The target is a translation initiation inhibitor.

Target sequence: MPEAVATSTPCLGPYSPAVKTGNLVFVSGQLGIKDGELADGVQAQTRLCLENLKGVLEAAGTTMKNVVKCQVYLKNMDDFAKVNEVYAEFFTESKPARICVEVARLPKDALVEIDAIAEQ

Starting minibinder sequence: GELTFETRRVRMTRDELEAYLEENGFDVVAPAPEPASAYYAENPDGSVTAITVAPDKDDDPDMVNAIITTIRRVPN

A model of the two together, with the target as the first chain:
Amino acid sequence: MPEAVATSTPCLGPYSPAVKTGNLVFVSGQLGIKDGELADGVQAQTRLCLENLKGVLEAAGTTMKNVVKCQVYLKNMDDFAKVNEVYAEFFTESKPARICVEVARLPKDALVEIDAIAEQ
Amino acid sequence: GELTFETRRVRMTRDELEAYLEENGFDVVAPAPEPASAYYAENPDGSVTAITVAPDKDDDPDMVNAIITTIRRVPN
């Protein structure tokens, strides 16, 4: 059965930031928010998404190096290259599988949301 | 064994999603900020299927885009 992970990282709503099942950790979508404020611009938001993801993974007992897949949600696919520039800084040695999807809208009118699957 | 990922993107009605979740024993594990939600099932063969639900492109309240991923470990 899936099991919710308690974290000390701020959570934006009534949802679990991560779930463990079958030696996998599934991290719910992270937004580019710090202290309740959405960062200005897609690259700043991407950096915060990935920093927030790192914090959730650490609380779940794993690390960024164990990420095996990322799912990237974009408000505008034209931002793909800008997102990639920041994303590559976080995945220099490990190269998780990735999908990228354009969506009608994201929570808080964000430009990017990133979720991930990691091994424990 | 390495992990493999099979991903499908399916546009469906909310009723179809609910039926699929019920028929396949999914639990709601991380109700994300509206409208996205995440669901989980462990399959009999030990693989895991996850569904992430995203808003329909046209924002139709009866429709969702389901991103369905099955994760398997390939035996060595």
């Amino acid at each position: 059965m899936p099991e919710a992970v308690a974290t000390s990282t701020p959570c934006l709503g009534p949802y679990s930031p991560a779930v463990k099942t079958g030696n996998l950790v599934f991290v719910s979508g992270q937004l580019g928010i710090k202290d309740g404020e959405l960062a200005d611009g897609v690259q700043a938001q991407t950096r915060l998404c990935l920093e927030n993801l790192k914090g959730v993974l650490e609380a779940a007992g794993t690390t960024m190096k164990n990420v095996v897949k990322c799912q990237v949600y974009l408000k505008n696919m034209d931002d793909f290259a800008k997102v990639n520039e920041v994303y590559a800084e976080f995945f220099t040695e490990s190269k998780p599988a990735r999908i990228c999807v354009e969506v009608a809208r994201l929570p808080k009118d964000a430009l990017v949301e990133i979720d991930a699957i990691a091994e424990q | 064994g390495e992990l493999t990922f099979e991903t499908r993107r399916v546009r469906m009605t909310r009723d179809e999603l609910e039926a699929y979740l019920e028929e396949n024993g999914f639990d709601v594990v991380a109700p994300a900020p509206e409208p996205a939600s995440a669901y989980y099932a462990e399959n009999p063969d030990g693989s895991v299927t996850a569904i992430t639900v995203a808003p329909d492109k046209d924002d139709d309240p009866d429709m969702v885009n389901a991103i369905i991923t099955t994760i398997r470990r390939v035996p060595n």

All structures here are predicted, and every binding outcome is computed from their interfaces rather than measured.

The binder mutation Ile67Asn is predicted to impair binding relative to its parent, the starting design. Ile67, on strand 5, rests against target Tyr73. The mutant cannot be placed reliably on the target, but a polar amide is probably a poor substitute at this hydrophobic contact.

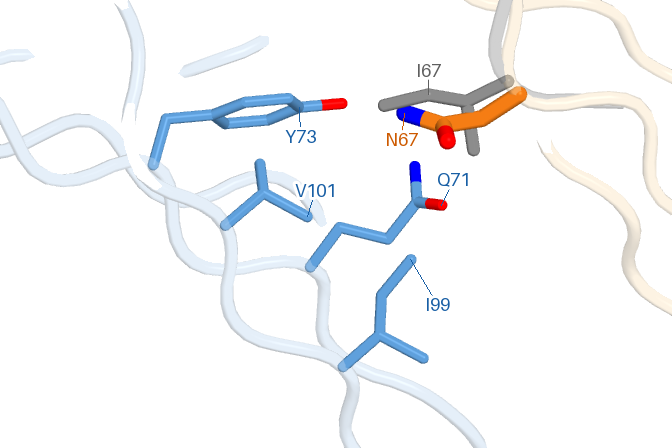
Ile67Asn, with the old side chain in gray, the new one in orange and target Gln71, Tyr73, Ile99 and Val101 in blue. Here and below, any dashes link polar atoms that lie close in one sampled model; the text counts only contacts that most of the models share.

Ile67Arg + Arg73Tyr also comes out behind in the prediction, and its binding geometry is uncertain. It puts a charge where isoleucine meets target Tyr73 and removes the arginine that pairs with target Glu119. Either change on strand 5 could be responsible.

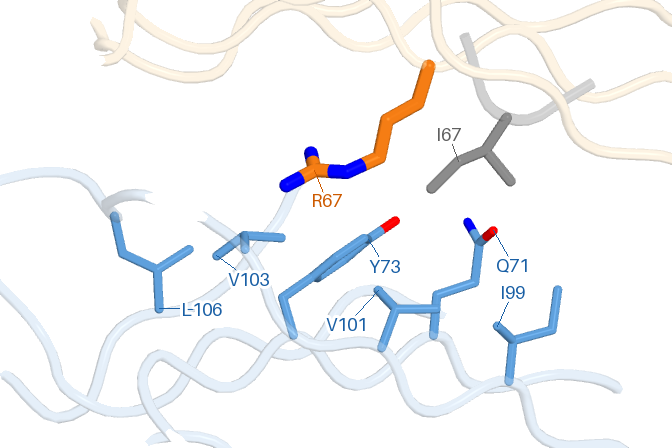
Ile67Arg near target Gln71, Tyr73, Ile99 and Val101.

Tyr40Val leaves computed binding about the same. On strand 3, tyrosine touches target Val19 and Phe26, whereas valine retains only Phe26, and binder Asp27 picks up target Pro2. A smaller hydrophobic side chain appears adequate, but the mutation is not retained.

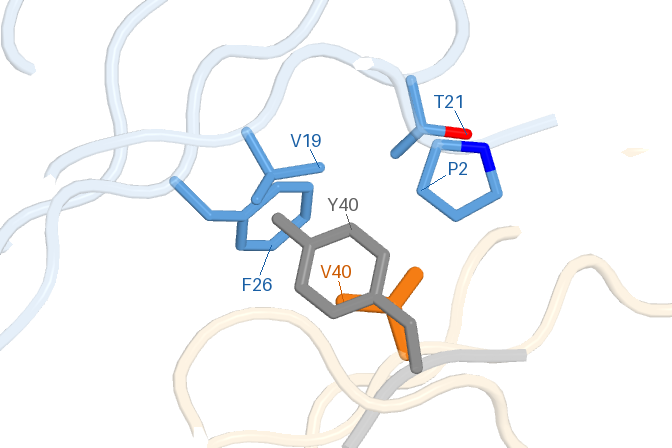
Tyr40Val with target Pro2, Val19, Thr21 and Phe26.

With Ala38Trp, computed binding goes up, and this mutant becomes the parent. The alanine on strand 3 has no consistent partner. Tryptophan reaches target Phe26, Asp115 and Ile117 and hydrogen bonds to the backbone of target Val27, suggesting that the indole fills unused space while satisfying its NH group. Elsewhere, binder Thr52 gains a hydrogen bond to target Tyr73 and binder Pro55 meets target Val103, although binder Val48 loses its packing against target Phe26.

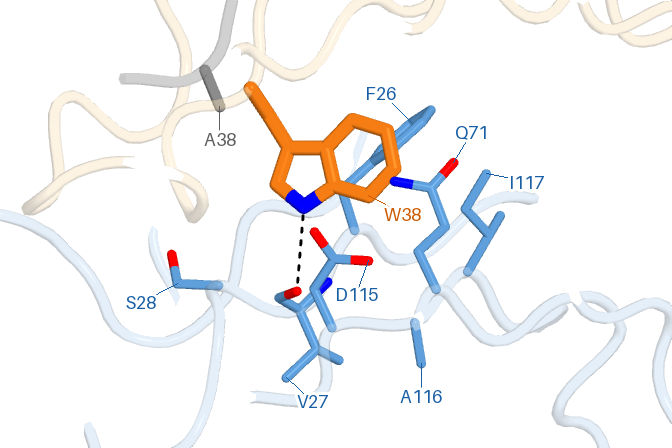
Ala38Trp among target Phe26, Val27, Asp115 and Ile117.

Ala36Gly makes little difference to the prediction and is set aside. The loop alanine lies against target Gly29, while glycine only grazes target Ser28, Gly29 and Glu113. The methyl group seems dispensable.

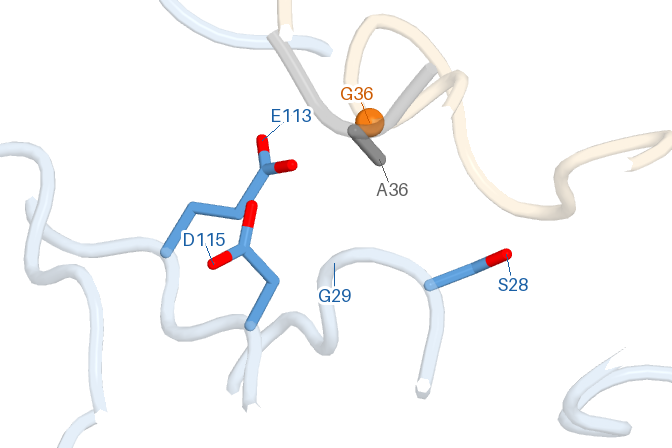
Ala36Gly beside target Ser28, Gly29, Glu113 and Asp115.

The Glu34Asp mutant is expected to bind about as well as the parent, which stays in place. Both acidic side chains merely skim the target near Pro107, consistent with a loop position that contributes little.

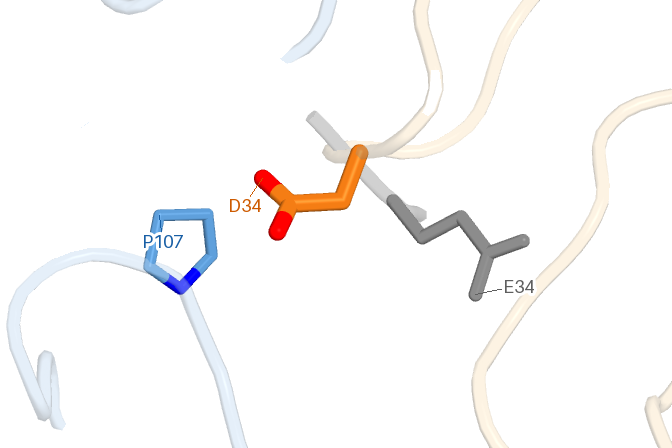
Glu34Asp near target Pro107.

Arg73Lys comes out roughly level in the prediction and is not kept. Arginine forms a salt bridge with target Glu119, whereas lysine keeps the charge but finds no regular partner. That particular bridge therefore appears nonessential.

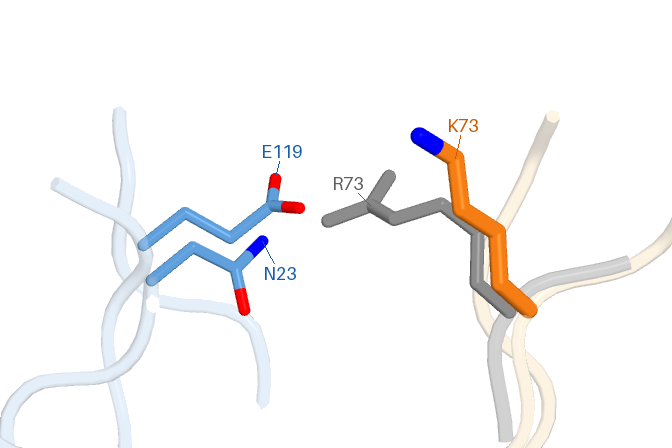
Arg73Lys with target Asn23 and Glu119.

Computed binding goes down sharply with Tyr40Asn + Asp59Phe. In the parent, Tyr40 hydrogen bonds to target Thr21, and the loop residue Asp59 touches target Ala104 and pairs with target Arg105. The mutant has no dependable docked model. Lost hydrophobic bulk at position 40, lost charge at 59, or both may account for the drop.

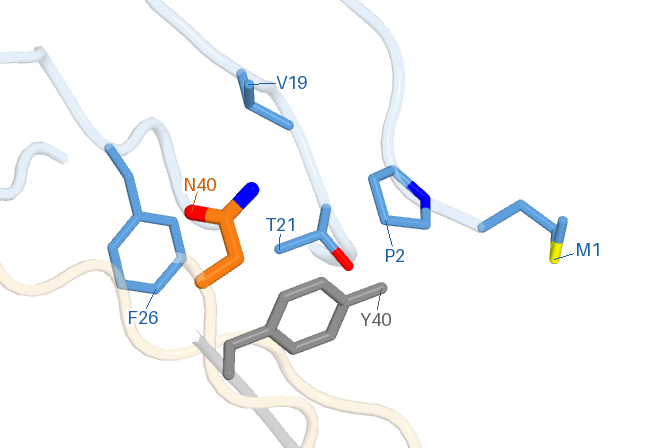
Tyr40Asn, superimposed on the parent's pose, near target Val19, Thr21 and Phe26.

Ala30Arg + Ile71Leu is expected to be a weaker binder. Ala30, on strand 2, makes only glancing contact, and arginine gains no lasting partner. On strand 5, Ile71 sits against target Leu24 and Phe26, while leucine fits more loosely, so side-chain shape may matter. Hydrogen bonds from binder Trp38 and Thr52 also disappear, as does the salt bridge from binder Lys57 to target Glu102.

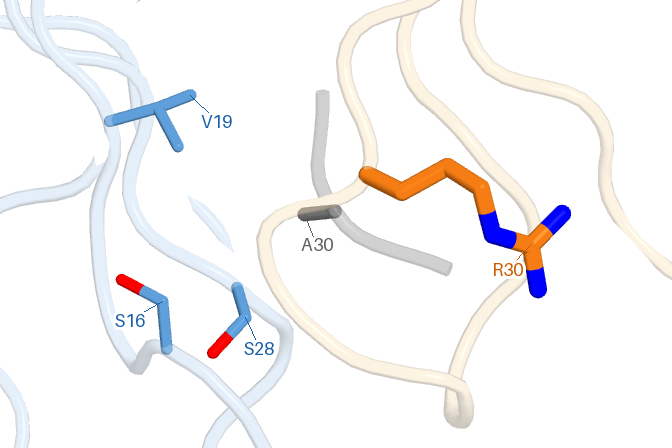
Ala30Arg beside target Ser16, Val19 and Ser28.

Val48Met + Ala54Tyr is predicted to improve binding, and both strand 4 mutations are carried forward. Valine only brushes target Phe26, whereas methionine settles against target Leu24. Tyrosine preserves alanine's contact with target Tyr73 and extends to target Val101 and Val103. Binder Arg9 and Ile67 add contacts with target Ile99 and Gln71, respectively. Both larger side chains plausibly bury more hydrophobic surface, though their contributions cannot be separated.

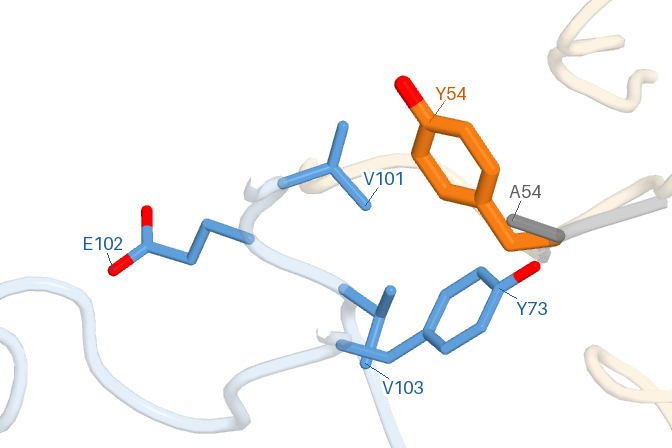
Ala54Tyr with target Tyr73, Val101, Glu102 and Val103.

The modelled interaction gets weaker with Arg9Leu + Ala50Pro. Direct contacts do not explain this: position 9, on strand 1, still meets target Ile99 and Val101, and position 50 still meets target Phe26. Proline lacks a backbone NH and may distort strand 4, which could be why binder Trp38 loses its hydrogen bond to target Val27.

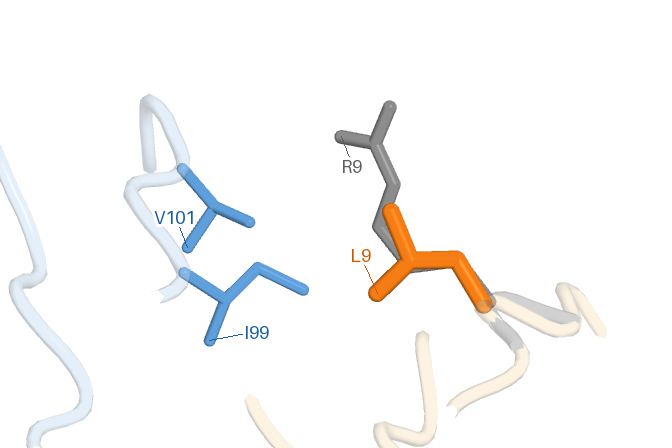
Arg9Leu beside target Ile99 and Val101.

Tyr54Asn + Lys57Gln falls behind the parent in the prediction. Asparagine retains target Tyr73 and Val103 but no longer reaches Val101. In the following loop, neutral glutamine gives up lysine's salt bridge to target Glu102. These losses apparently outweigh a new hydrogen bond from binder Arg9 to that glutamate's backbone.

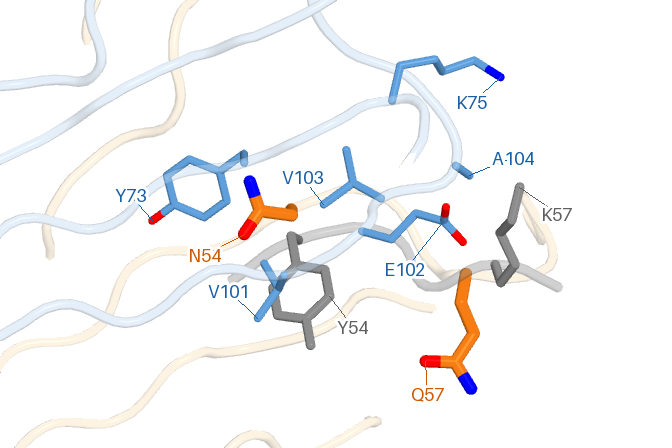
Tyr54Asn + Lys57Gln near target Tyr73, Val101, Glu102, Val103 and Ala104.

For Ala32Tyr + Trp38Thr, computed binding goes down. Loop position 32 hardly engages the target with either side chain. Threonine at 38 only grazes target Asp115, giving up tryptophan's contacts with target Phe26, Gln71 and Ile117 and its bond to target Val27. Given the result for Ala38Trp alone, removal of the indole is the likelier cause.

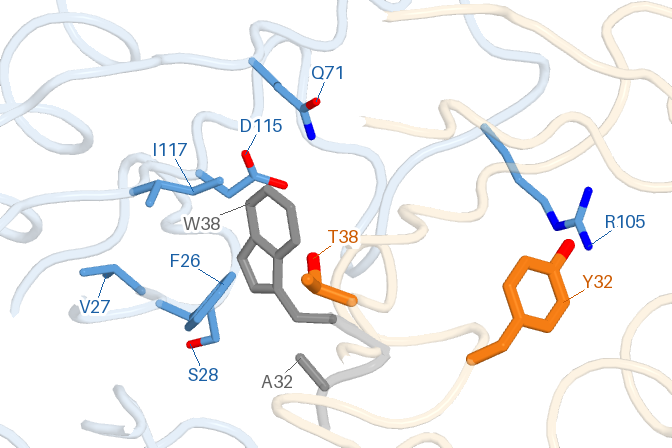
Ala32Tyr + Trp38Thr with target Phe26, Val27, Ser28, Gln71, Asp115 and Ile117.

Ala50Ser + Tyr54Leu is predicted to impair binding. The more polar serine loses alanine's contact with target Phe26. Leucine, like asparagine before it, touches target Tyr73 and Val103 but misses Val101, suggesting that hydrophobicity alone cannot replace the ring's reach. Binder Trp38 and Thr52 also lose hydrogen bonds.

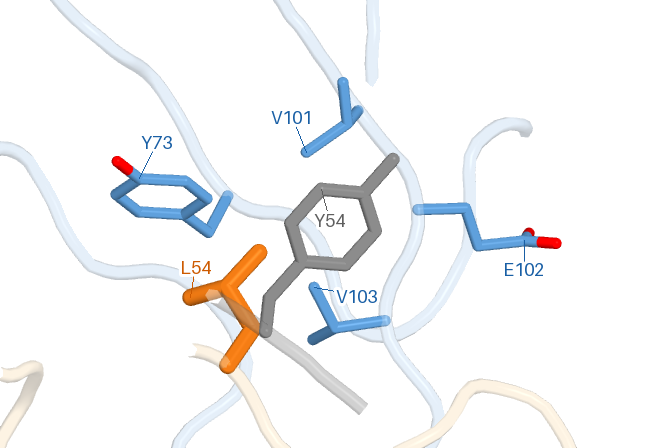
Tyr54Leu beside target Tyr73, Val101, Glu102 and Val103.

Glu34His + Ile67Thr weakens the modelled interaction. Position 34 remains peripheral. Ile67 in this parent contacts target Gln71, Tyr73, Ile99 and Val101, and threonine exchanges that packing for a hydrogen bond to Gln71, probably an unfavorable trade on a largely nonpolar patch.

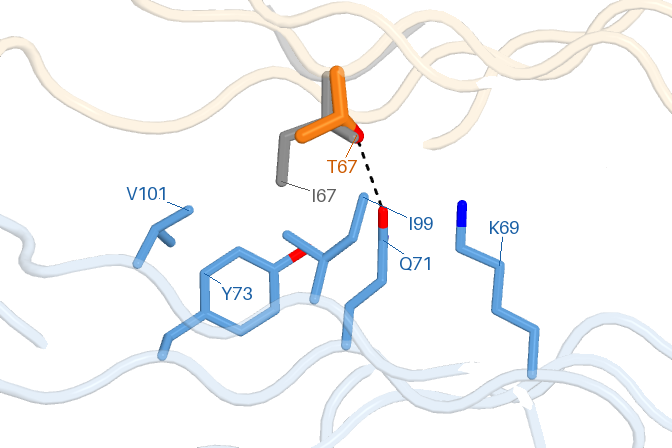
Ile67Thr among target Lys69, Gln71, Tyr73, Ile99 and Val101.

Asp59Glu + Ile67Tyr is expected to be a much weaker binder. Glutamate maintains the salt bridge to target Arg105 but loses target Ala104. Of isoleucine's partners, tyrosine keeps only target Val101, which binder Arg9 and Tyr54 no longer touch. The bulky ring may crowd its neighbors, although its effect is not isolated.

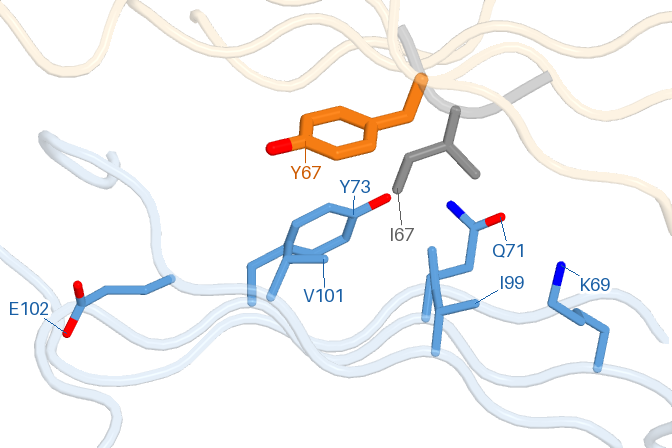
Ile67Tyr near target Gln71, Tyr73, Ile99 and Val101.

Phe5Thr + Ala36Gly comes out ahead in the prediction, and both mutations are kept. On strand 1, threonine gives up phenylalanine's contacts with target Val68 and Lys69 and only brushes target Ala97. Gly36 forms a backbone-to-backbone hydrogen bond with target Gly29, which alanine scarcely touches in this parent. Binder Thr7 and Trp38 gain packing against target Lys69 and Ala116, respectively. The smaller residues may allow a closer fit. Since Ala36Gly alone is neutral in an earlier parent, the gain may depend on Thr5 or on the intervening mutations.

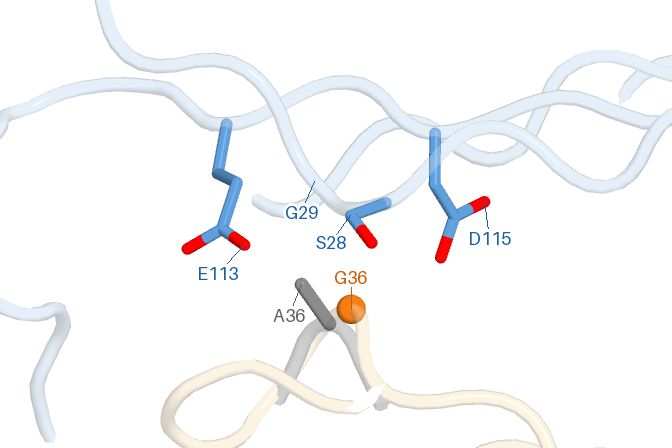
Ala36Gly with target Ser28, Gly29, Glu113 and Asp115.

The best design overall carries Phe5Thr + Ala36Gly + Ala38Trp + Val48Met + Ala54Tyr and is predicted to bind far more strongly than the starting design.

Final sequence: GELTTETRRVRMTRDELEAYLEENGFDVVAPAPEPGSWYYAENPDGSMTAITVYPDKDDDPDMVNAIITTIRRVPN

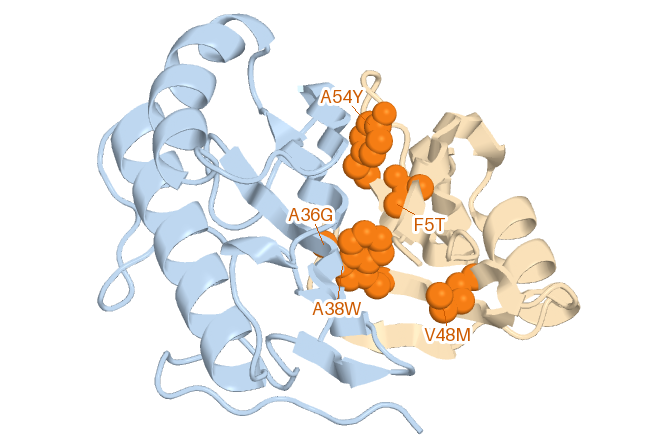
The final complex, with the target in pale blue, the binder in pale orange and side chains that differ from the start as orange spheres.

The predictions favor a binder that covers two largely hydrophobic patches on the target's strands. At the first, around target Leu24, Phe26 and Ile117, binder Trp38 has the clearest support, combining broad packing with a hydrogen bond to the target backbone. It is accompanied by binder Met48, Ala50, Ile71 and Tyr40, where valine is tolerated in the starting design. At the second, formed by target Tyr73, Ile99, Val101 and Val103, the models prefer a long aromatic side chain at binder position 54 and a branched aliphatic one, isoleucine, at 67.

Around these patches, the favored design pairs binder Lys57 with target Glu102 and binder Asp59 with target Arg105. Hydrogen bonds link binder Thr7 and Thr69 to target Lys69, binder Thr52 to target Gln71 and Tyr73, and binder Gly36 to target Gly29. Conservative changes at binder positions 34 and 73 matter little. The predictions, mostly from paired mutations, argue against polar, charged or bulky residues at 67, smaller residues at 38 or 54, proline or serine at 50, and removal of the charges at 57 and 59.